Shaping a minibinder against a hotdog fold thioesterase

A surface rich in glycine, alanine and valine offers few large side chains to grip, so a binder has to fit against small nonpolar groups while also accommodating the polar backbone around them. That was the problem at this site on a hotdog fold thioesterase from Alphaproteobacteria, where strand, helix and loop residues lay side by side. All structures and outcomes here were computed rather than measured, and real binding may differ.

The target sequence: MSRIADGRFPQPPMAGMLGFHLVEVGYGTALFEGVAGPAHLNALGGVHGGFALALVDSACGCAGHSTLAAGEAYTTVETKANLTRPIPTDGTPVQCTGTVVTRGRKLIVVEAKLTLPDGKVAAVGTSTLIVL

The starting minibinder, 93 residues long: SLSEEERERRLNFMLSVLSAYLASSGDAEYMFRVLERSAKRNGIDYEEFLEDTSSEELYAVIDRLEESGQFSAEQVEALKKSAFVKELAKKLN

Co-folded model of the target and the binder:
Amino acid sequence: MSRIADGRFPQPPMAGMLGFHLVEVGYGTALFEGVAGPAHLNALGGVHGGFALALVDSACGCAGHSTLAAGEAYTTVETKANLTRPIPTDGTPVQCTGTVVTRGRKLIVVEAKLTLPDGKVAAVGTSTLIVL
Amino acid sequence: SLSEEERERRLNFMLSVLSAYLASSGDAEYMFRVLERSAKRNGIDYEEFLEDTSSEELYAVIDRLEESGQFSAEQVEALKKSAFVKELAKKLN
């Protein structure tokens, strides 16, 4: 059914709005790719930290979700990112991997790494998920 | 032919990809590349997956997303109507 036909306009997906997308998902892993541009700049001319944080959050959430049994759900308790290098705005893609470190009964701890094409790290992060 | 354990792994694999699709953006053609890459990552032969999985199993997995409480009924309905799911259902029979 068309969302326009029922009088509601779909909100743009945050990933699409922010310019990143899923590349692959494994068991306990996920890979996202994103491209920053002029719309991502902060007032000082660097890429807004929110871009990196959203990539980390998405990669970690997806990685953690991939370890859930059918019928389980999760919620994110914490996502943190440390920005370690500038992210380019010239069309150069960056990649973010999420990897589950601990998959307990109730708690999932996930780490993430955001890398430039030359392999240098631009951000590192963690996320804590709770199985509902 | 597939064991019960292997069939369950394939159903969980589909659940993972569909959940990731709801958490990201992409057109249907791109999502088929994601599906194929993810199958390889999970040790699943993609062509065998397409041959051995029914559209009924696909829609049953999608209903499991709503039952989990992770996604709203609106999100699940949108997924069922998406070009990705419709095209995948055609490939599965």

In the starting model, helix 2 of the binder lay along target residues H21 to G26, with binder Y30, S38 and N42 hydrogen bonding to the target backbone. Helix 1 rested against target L22, H65, S66 and A70. Helix 4 and the loop after it covered the target's stretch from A70 to Y74.

The first round tested S82I, in a binder loop, and the variant ranked worse than the start. Serine had made no consistent contact with the target, yet with isoleucine the binder could not be placed reliably. A branched, nonpolar side chain may have disturbed the loop, though the contacts offered no explanation. The starting sequence remained the working design.

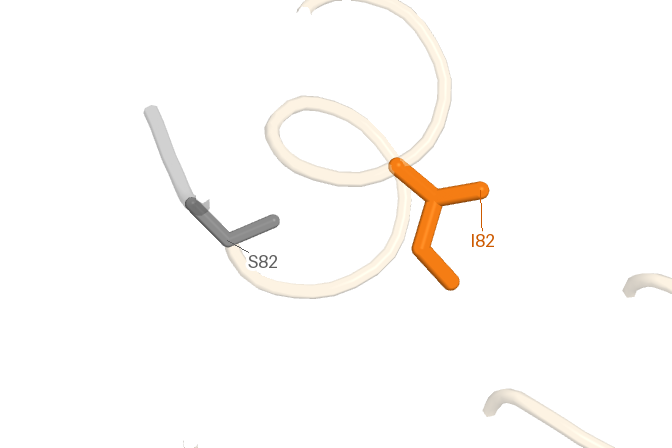
S82I laid onto the earlier design's pose, with the old side chain gray and the new one orange; target residues, blue in close-ups, are too distant to appear here. In every panel, a dashed line is a polar contact in that particular model; the text counts only contacts that most of the models share.

With Y21F, in helix 1, the ranking stayed about level. The substitution removed a hydroxyl and kept the ring, and neither residue engaged the target steadily at this stage. The binder shifted its position on the target without benefit, and tyrosine was retained.

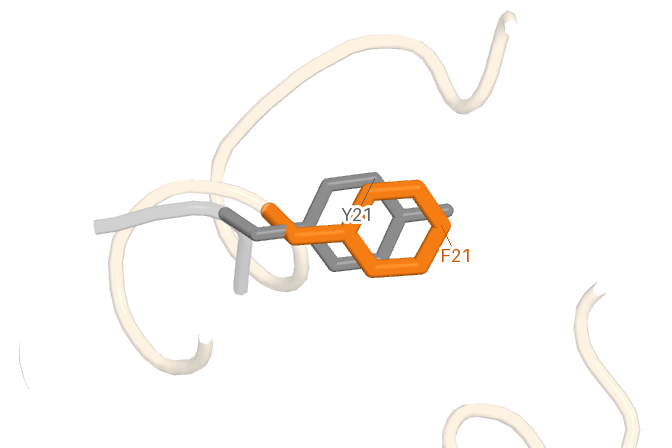
Y21F, with no target residue near enough to be drawn.

Next came R41K in helix 2, and predicted affinity increased. Arginine had formed a salt bridge with target E24 and leaned against target G26, whereas lysine kept only the G26 contact. An exposed salt bridge can be worth little because water competes for both charges, and the slimmer lysine may have fitted more easily, but the contacts alone did not account for the gain. R41K entered the working design.

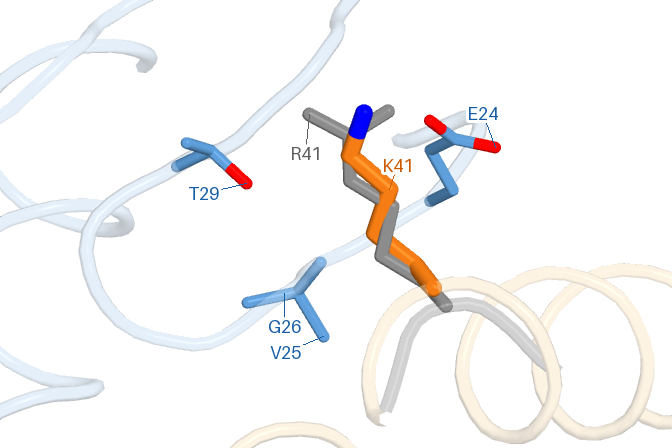
R41K beside target E24, V25, G26 and T29.

S82I was then tried on the K41 background, where it underperformed in silico. Once more, replacing a serine that had no regular target partner left the complex without a dependable arrangement. The repeat suggested that this loop position mattered through the binder's own conformation, and S82 stayed.

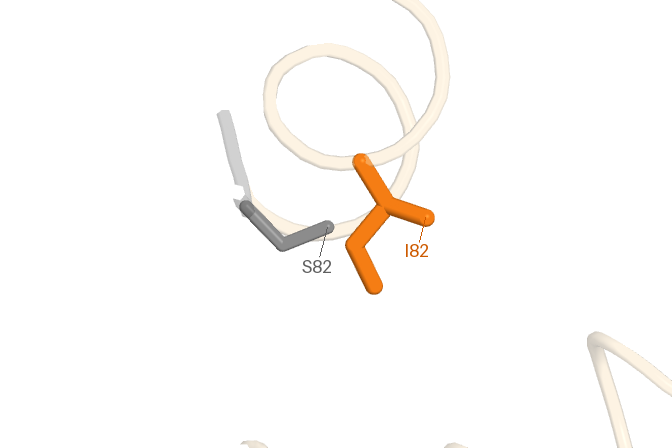
S82I, with no target residue within drawing distance.

F71W, in the loop after helix 4, left predicted affinity essentially unchanged. Phenylalanine had only grazed target H65, and the larger indole did no more. Elsewhere, binder Y30 gained a hydrogen bond to target H21, but this brought no net advantage and the substitution was not kept.

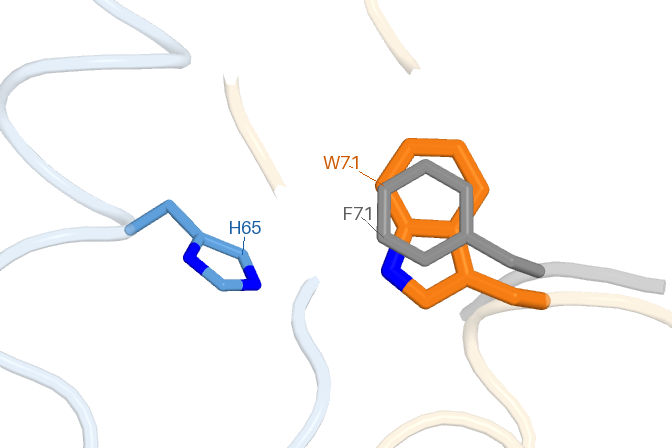
F71W next to target H65.

In helix 5, E74M ranked about the same as the working design. Glutamate had brushed target P10, while methionine found no lasting partner. The position seemed too peripheral for the exchange of a charge for a nonpolar chain to matter, and E74 remained.

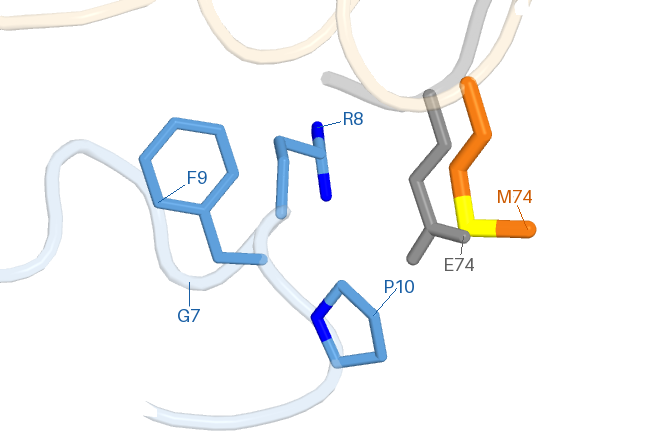
E74M with target G7, R8, F9 and P10.

The following round made S19M in helix 1, and the modelled interaction got weaker. Serine had hydrogen bonded to target H65, and methionine merely lay against it. The neighbouring contacts also rearranged. Binder N12 reached target A69 and hydrogen bonded to the backbone of target A70, binder L15 moved from target A70 to H65, and binder S68 came away from target G71. The new contacts apparently did not repay the loss of a short polar link and the original fit, so serine was kept.

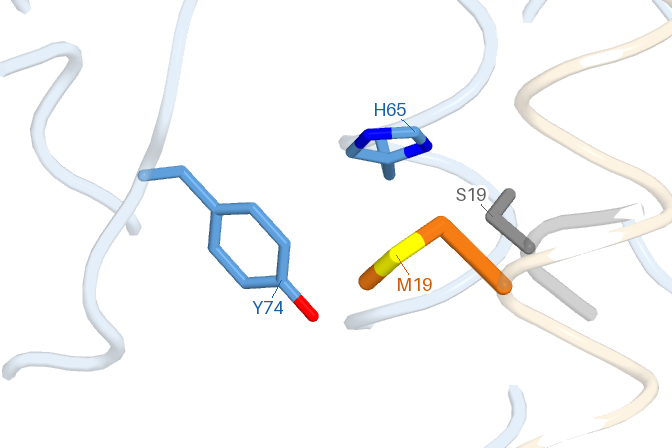
S19M with target H65 and Y74.

At the same position, S19Q ranked lower than the working design. Glutamine preserved a hydrogen bond to target H65 and added packing against it, so no missing contact explained the result. Taken with methionine, it suggested that a small side chain suited this spot, perhaps because a long, flexible one costs more to hold in place. S19 again stayed.

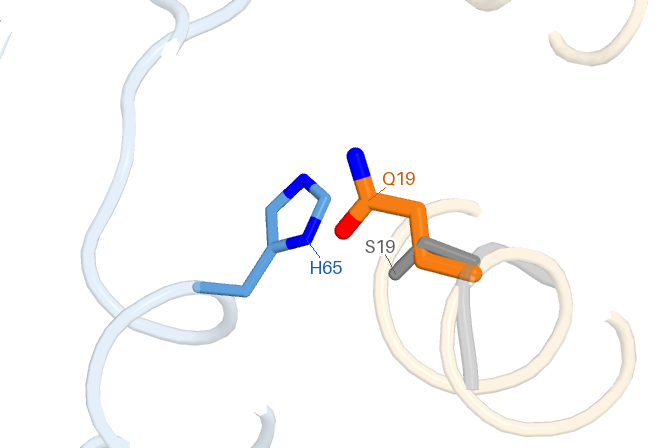
S19Q beside target H65.

Q70I, in the loop after helix 4, decreased predicted affinity. Glutamine had lain against target A73 and Y74 and hydrogen bonded to the Y74 backbone. With isoleucine, no trustworthy placement of the binder emerged. Its side chain cannot hydrogen bond and branches close to the main chain, and either feature could have been responsible. The substitution was dropped.

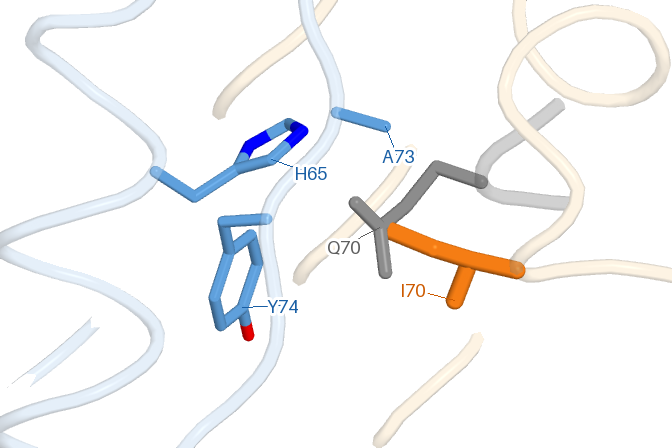
Q70I with target H65, A73 and Y74.

Q70N followed, and it ranked worse. Asparagine, an amide one methylene shorter than glutamine, kept both the backbone hydrogen bond and the packing at target Y74 but no longer touched target A73. Binder L15 also lost target A70, and binder S68 lost target G71. The shorter side chain may have held its bond at the expense of the surrounding fit. Glutamine was retained.

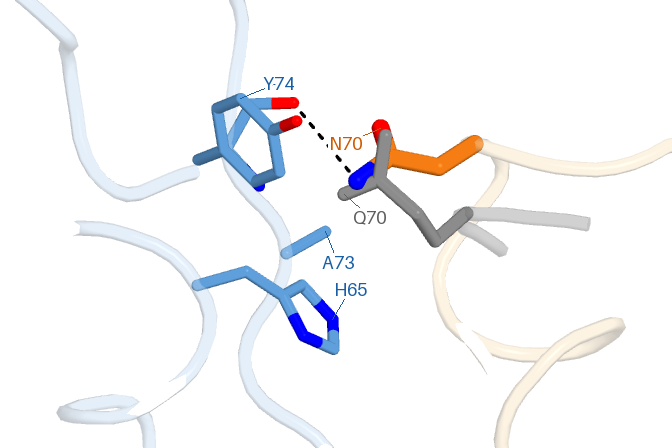
Q70N alongside target H65, A73 and Y74.

Back in helix 2, K41N ranked far lower than the working design. Lysine had rested on target G26, whereas the asparagine variant had no well-defined position on the target. Arginine and lysine had both supported a docked complex, so length, positive charge or both probably mattered here, close to the acidic target E24. K41 was carried on.

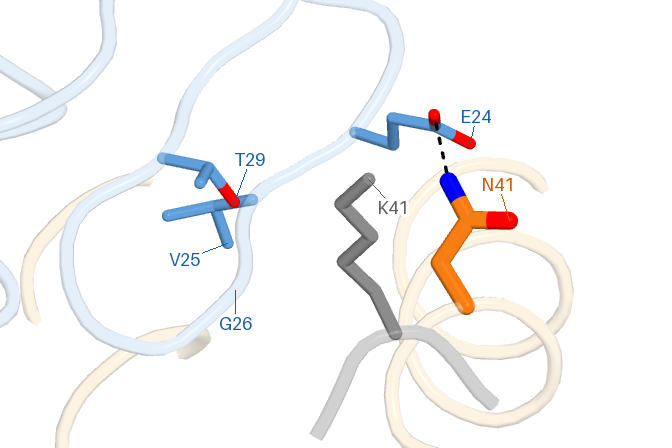
K41N with target E24, V25, G26 and T29.

The next substitution was L15R in helix 1, and the modelled interaction got much stronger. Leucine had simply touched target A70. Arginine kept that contact and added a hydrogen bond to the backbone of target L68. This chemistry suits an exposed loop, since the aliphatic stem can lie against an alanine while the guanidinium group donates to a carbonyl. Farther away, binder S24 gained a hydrogen bond to the backbone of target L22 and binder A78 met target P10, so some of the gain may have come from better seating of the whole binder. L15R joined R41K in the working design.

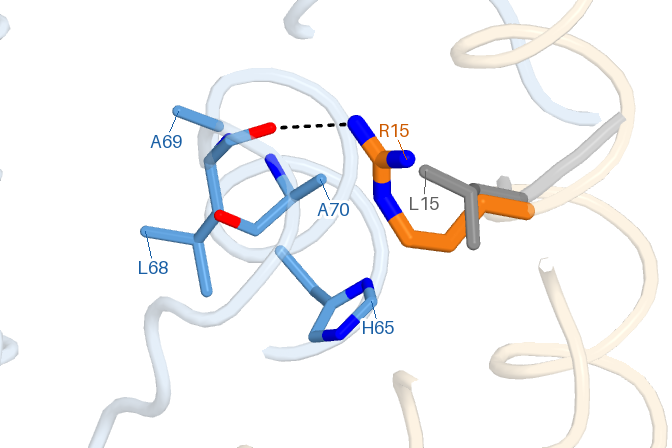
L15R with target H65, L68, A69 and A70.

S25G, in the loop after helix 1, made no appreciable difference to the ranking. Serine had skimmed target G16, F20 and H21, and glycine made no steady contact. Binder L22 parted from target F9, and the recently gained contacts of binder S24 and A78 disappeared as well. Their loss cost little, which hinted that the benefit of L15R lay mainly with the arginine itself. S25 was left in place.

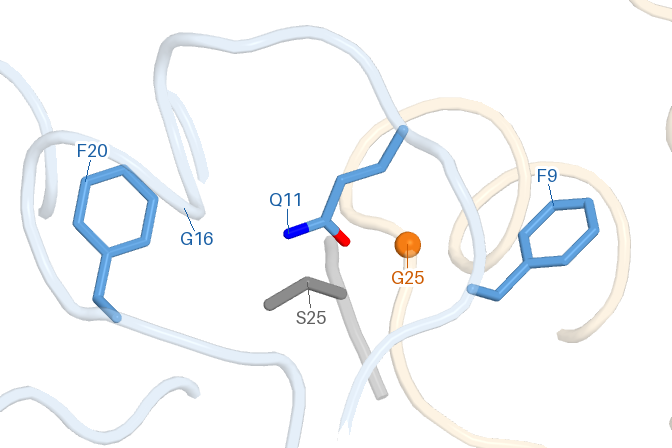
S25G near target F9, Q11, G16 and F20.

When S16I was introduced into helix 1, predicted affinity decreased. Isoleucine touched target V25 and S66, just as serine had. However, binder S19 lost both its hydrogen bond and its packing with target H65, and binder A20 lost target L22. The extra bulk probably propped the helix away from the surface, breaking contacts one turn along. The working design kept S16.

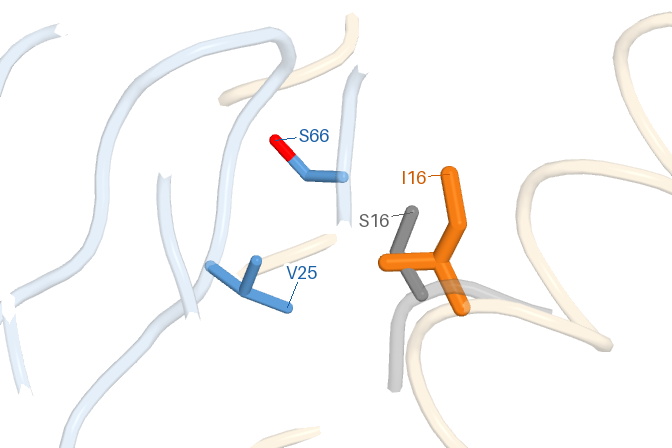
S16I with target V25 and S66.

The Q70M variant underperformed the working design in silico. Methionine lay against target H65, A73 and Y74, but glutamine's hydrogen bond to the Y74 backbone was gone. Binder S19 also lost its hold on target H65, and binder L22 left target F9. Together with the isoleucine and asparagine results, this suggested that the position needed both an amide and glutamine's reach, and Q70 stayed.

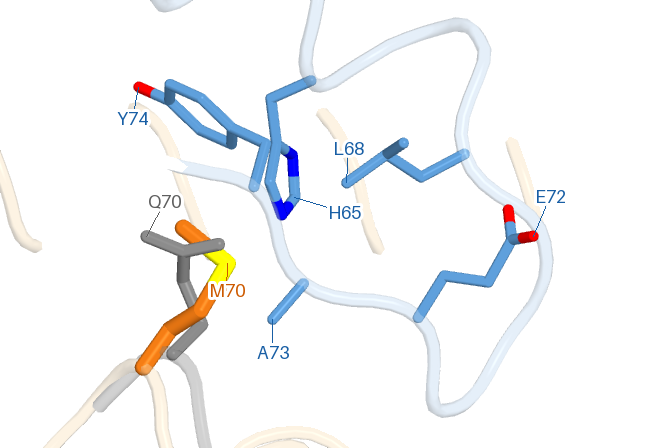
Q70M among target H65, L68, E72, A73 and Y74.

E66A, in helix 4, left the modelled interaction about as strong as before. Neither glutamate nor alanine made a persistent contact with the target, consistent with a position that contributed little to the interface. The substitution was not adopted.

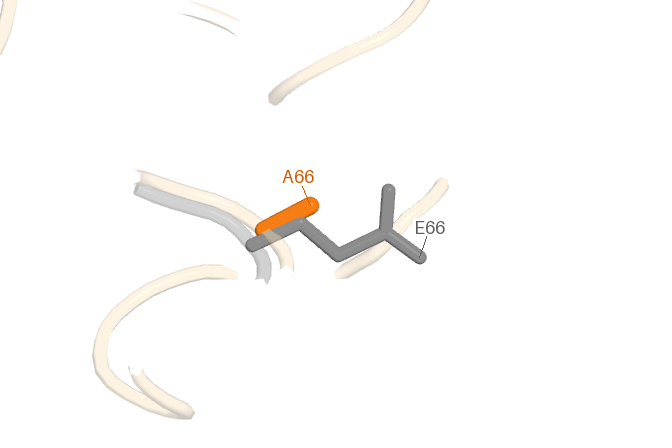
E66A, with no target residue close enough to show.

The best design overall carried R41K and L15R. It ranked far better than the start, and its interface was predicted with confidence.

Its sequence: SLSEEERERRLNFMRSVLSAYLASSGDAEYMFRVLERSAKKNGIDYEEFLEDTSSEELYAVIDRLEESGQFSAEQVEALKKSAFVKELAKKLN

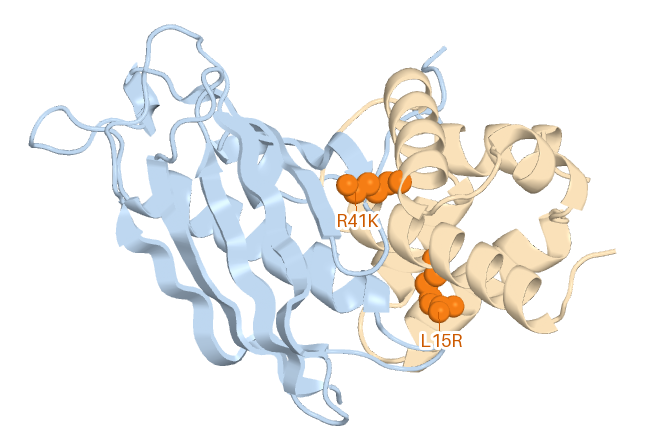
The whole final complex, with the target pale blue, the binder pale orange and the side chains changed by L15R and R41K as orange spheres.

For this target, the predictions favored a binder that combined close packing with hydrogen bonds to exposed backbone. On one side of the site, binder Y30 and S24 bonded to the backbone of target L22, binder S38 to that of target V25, and binder N42 to that of target V25 and Y27, while binder V34 and R37 covered target V23. These binder positions were never varied, so their preferences remained untested. On the other side, binder R15, R64 and Q70 bonded to the backbone of target L68, A70 and Y74, respectively.

Among the binder positions tested, the predictions favored a long hydrogen bond donor, arginine, at 15 and the full-length amide of glutamine at 70. At 41 they favored a long, positively charged side chain, with lysine ahead of arginine. Small serines did best at 16 and 19, where helix 1 ran close to target S66 and H65. The substitutions at binder positions 21, 25, 66, 71 and 74 made little difference. The changes to avoid, by these predictions, were added bulk at 16 or 19, a shorter or nonpolar side chain at 70, a short neutral one at 41, and isoleucine in the loop at 82.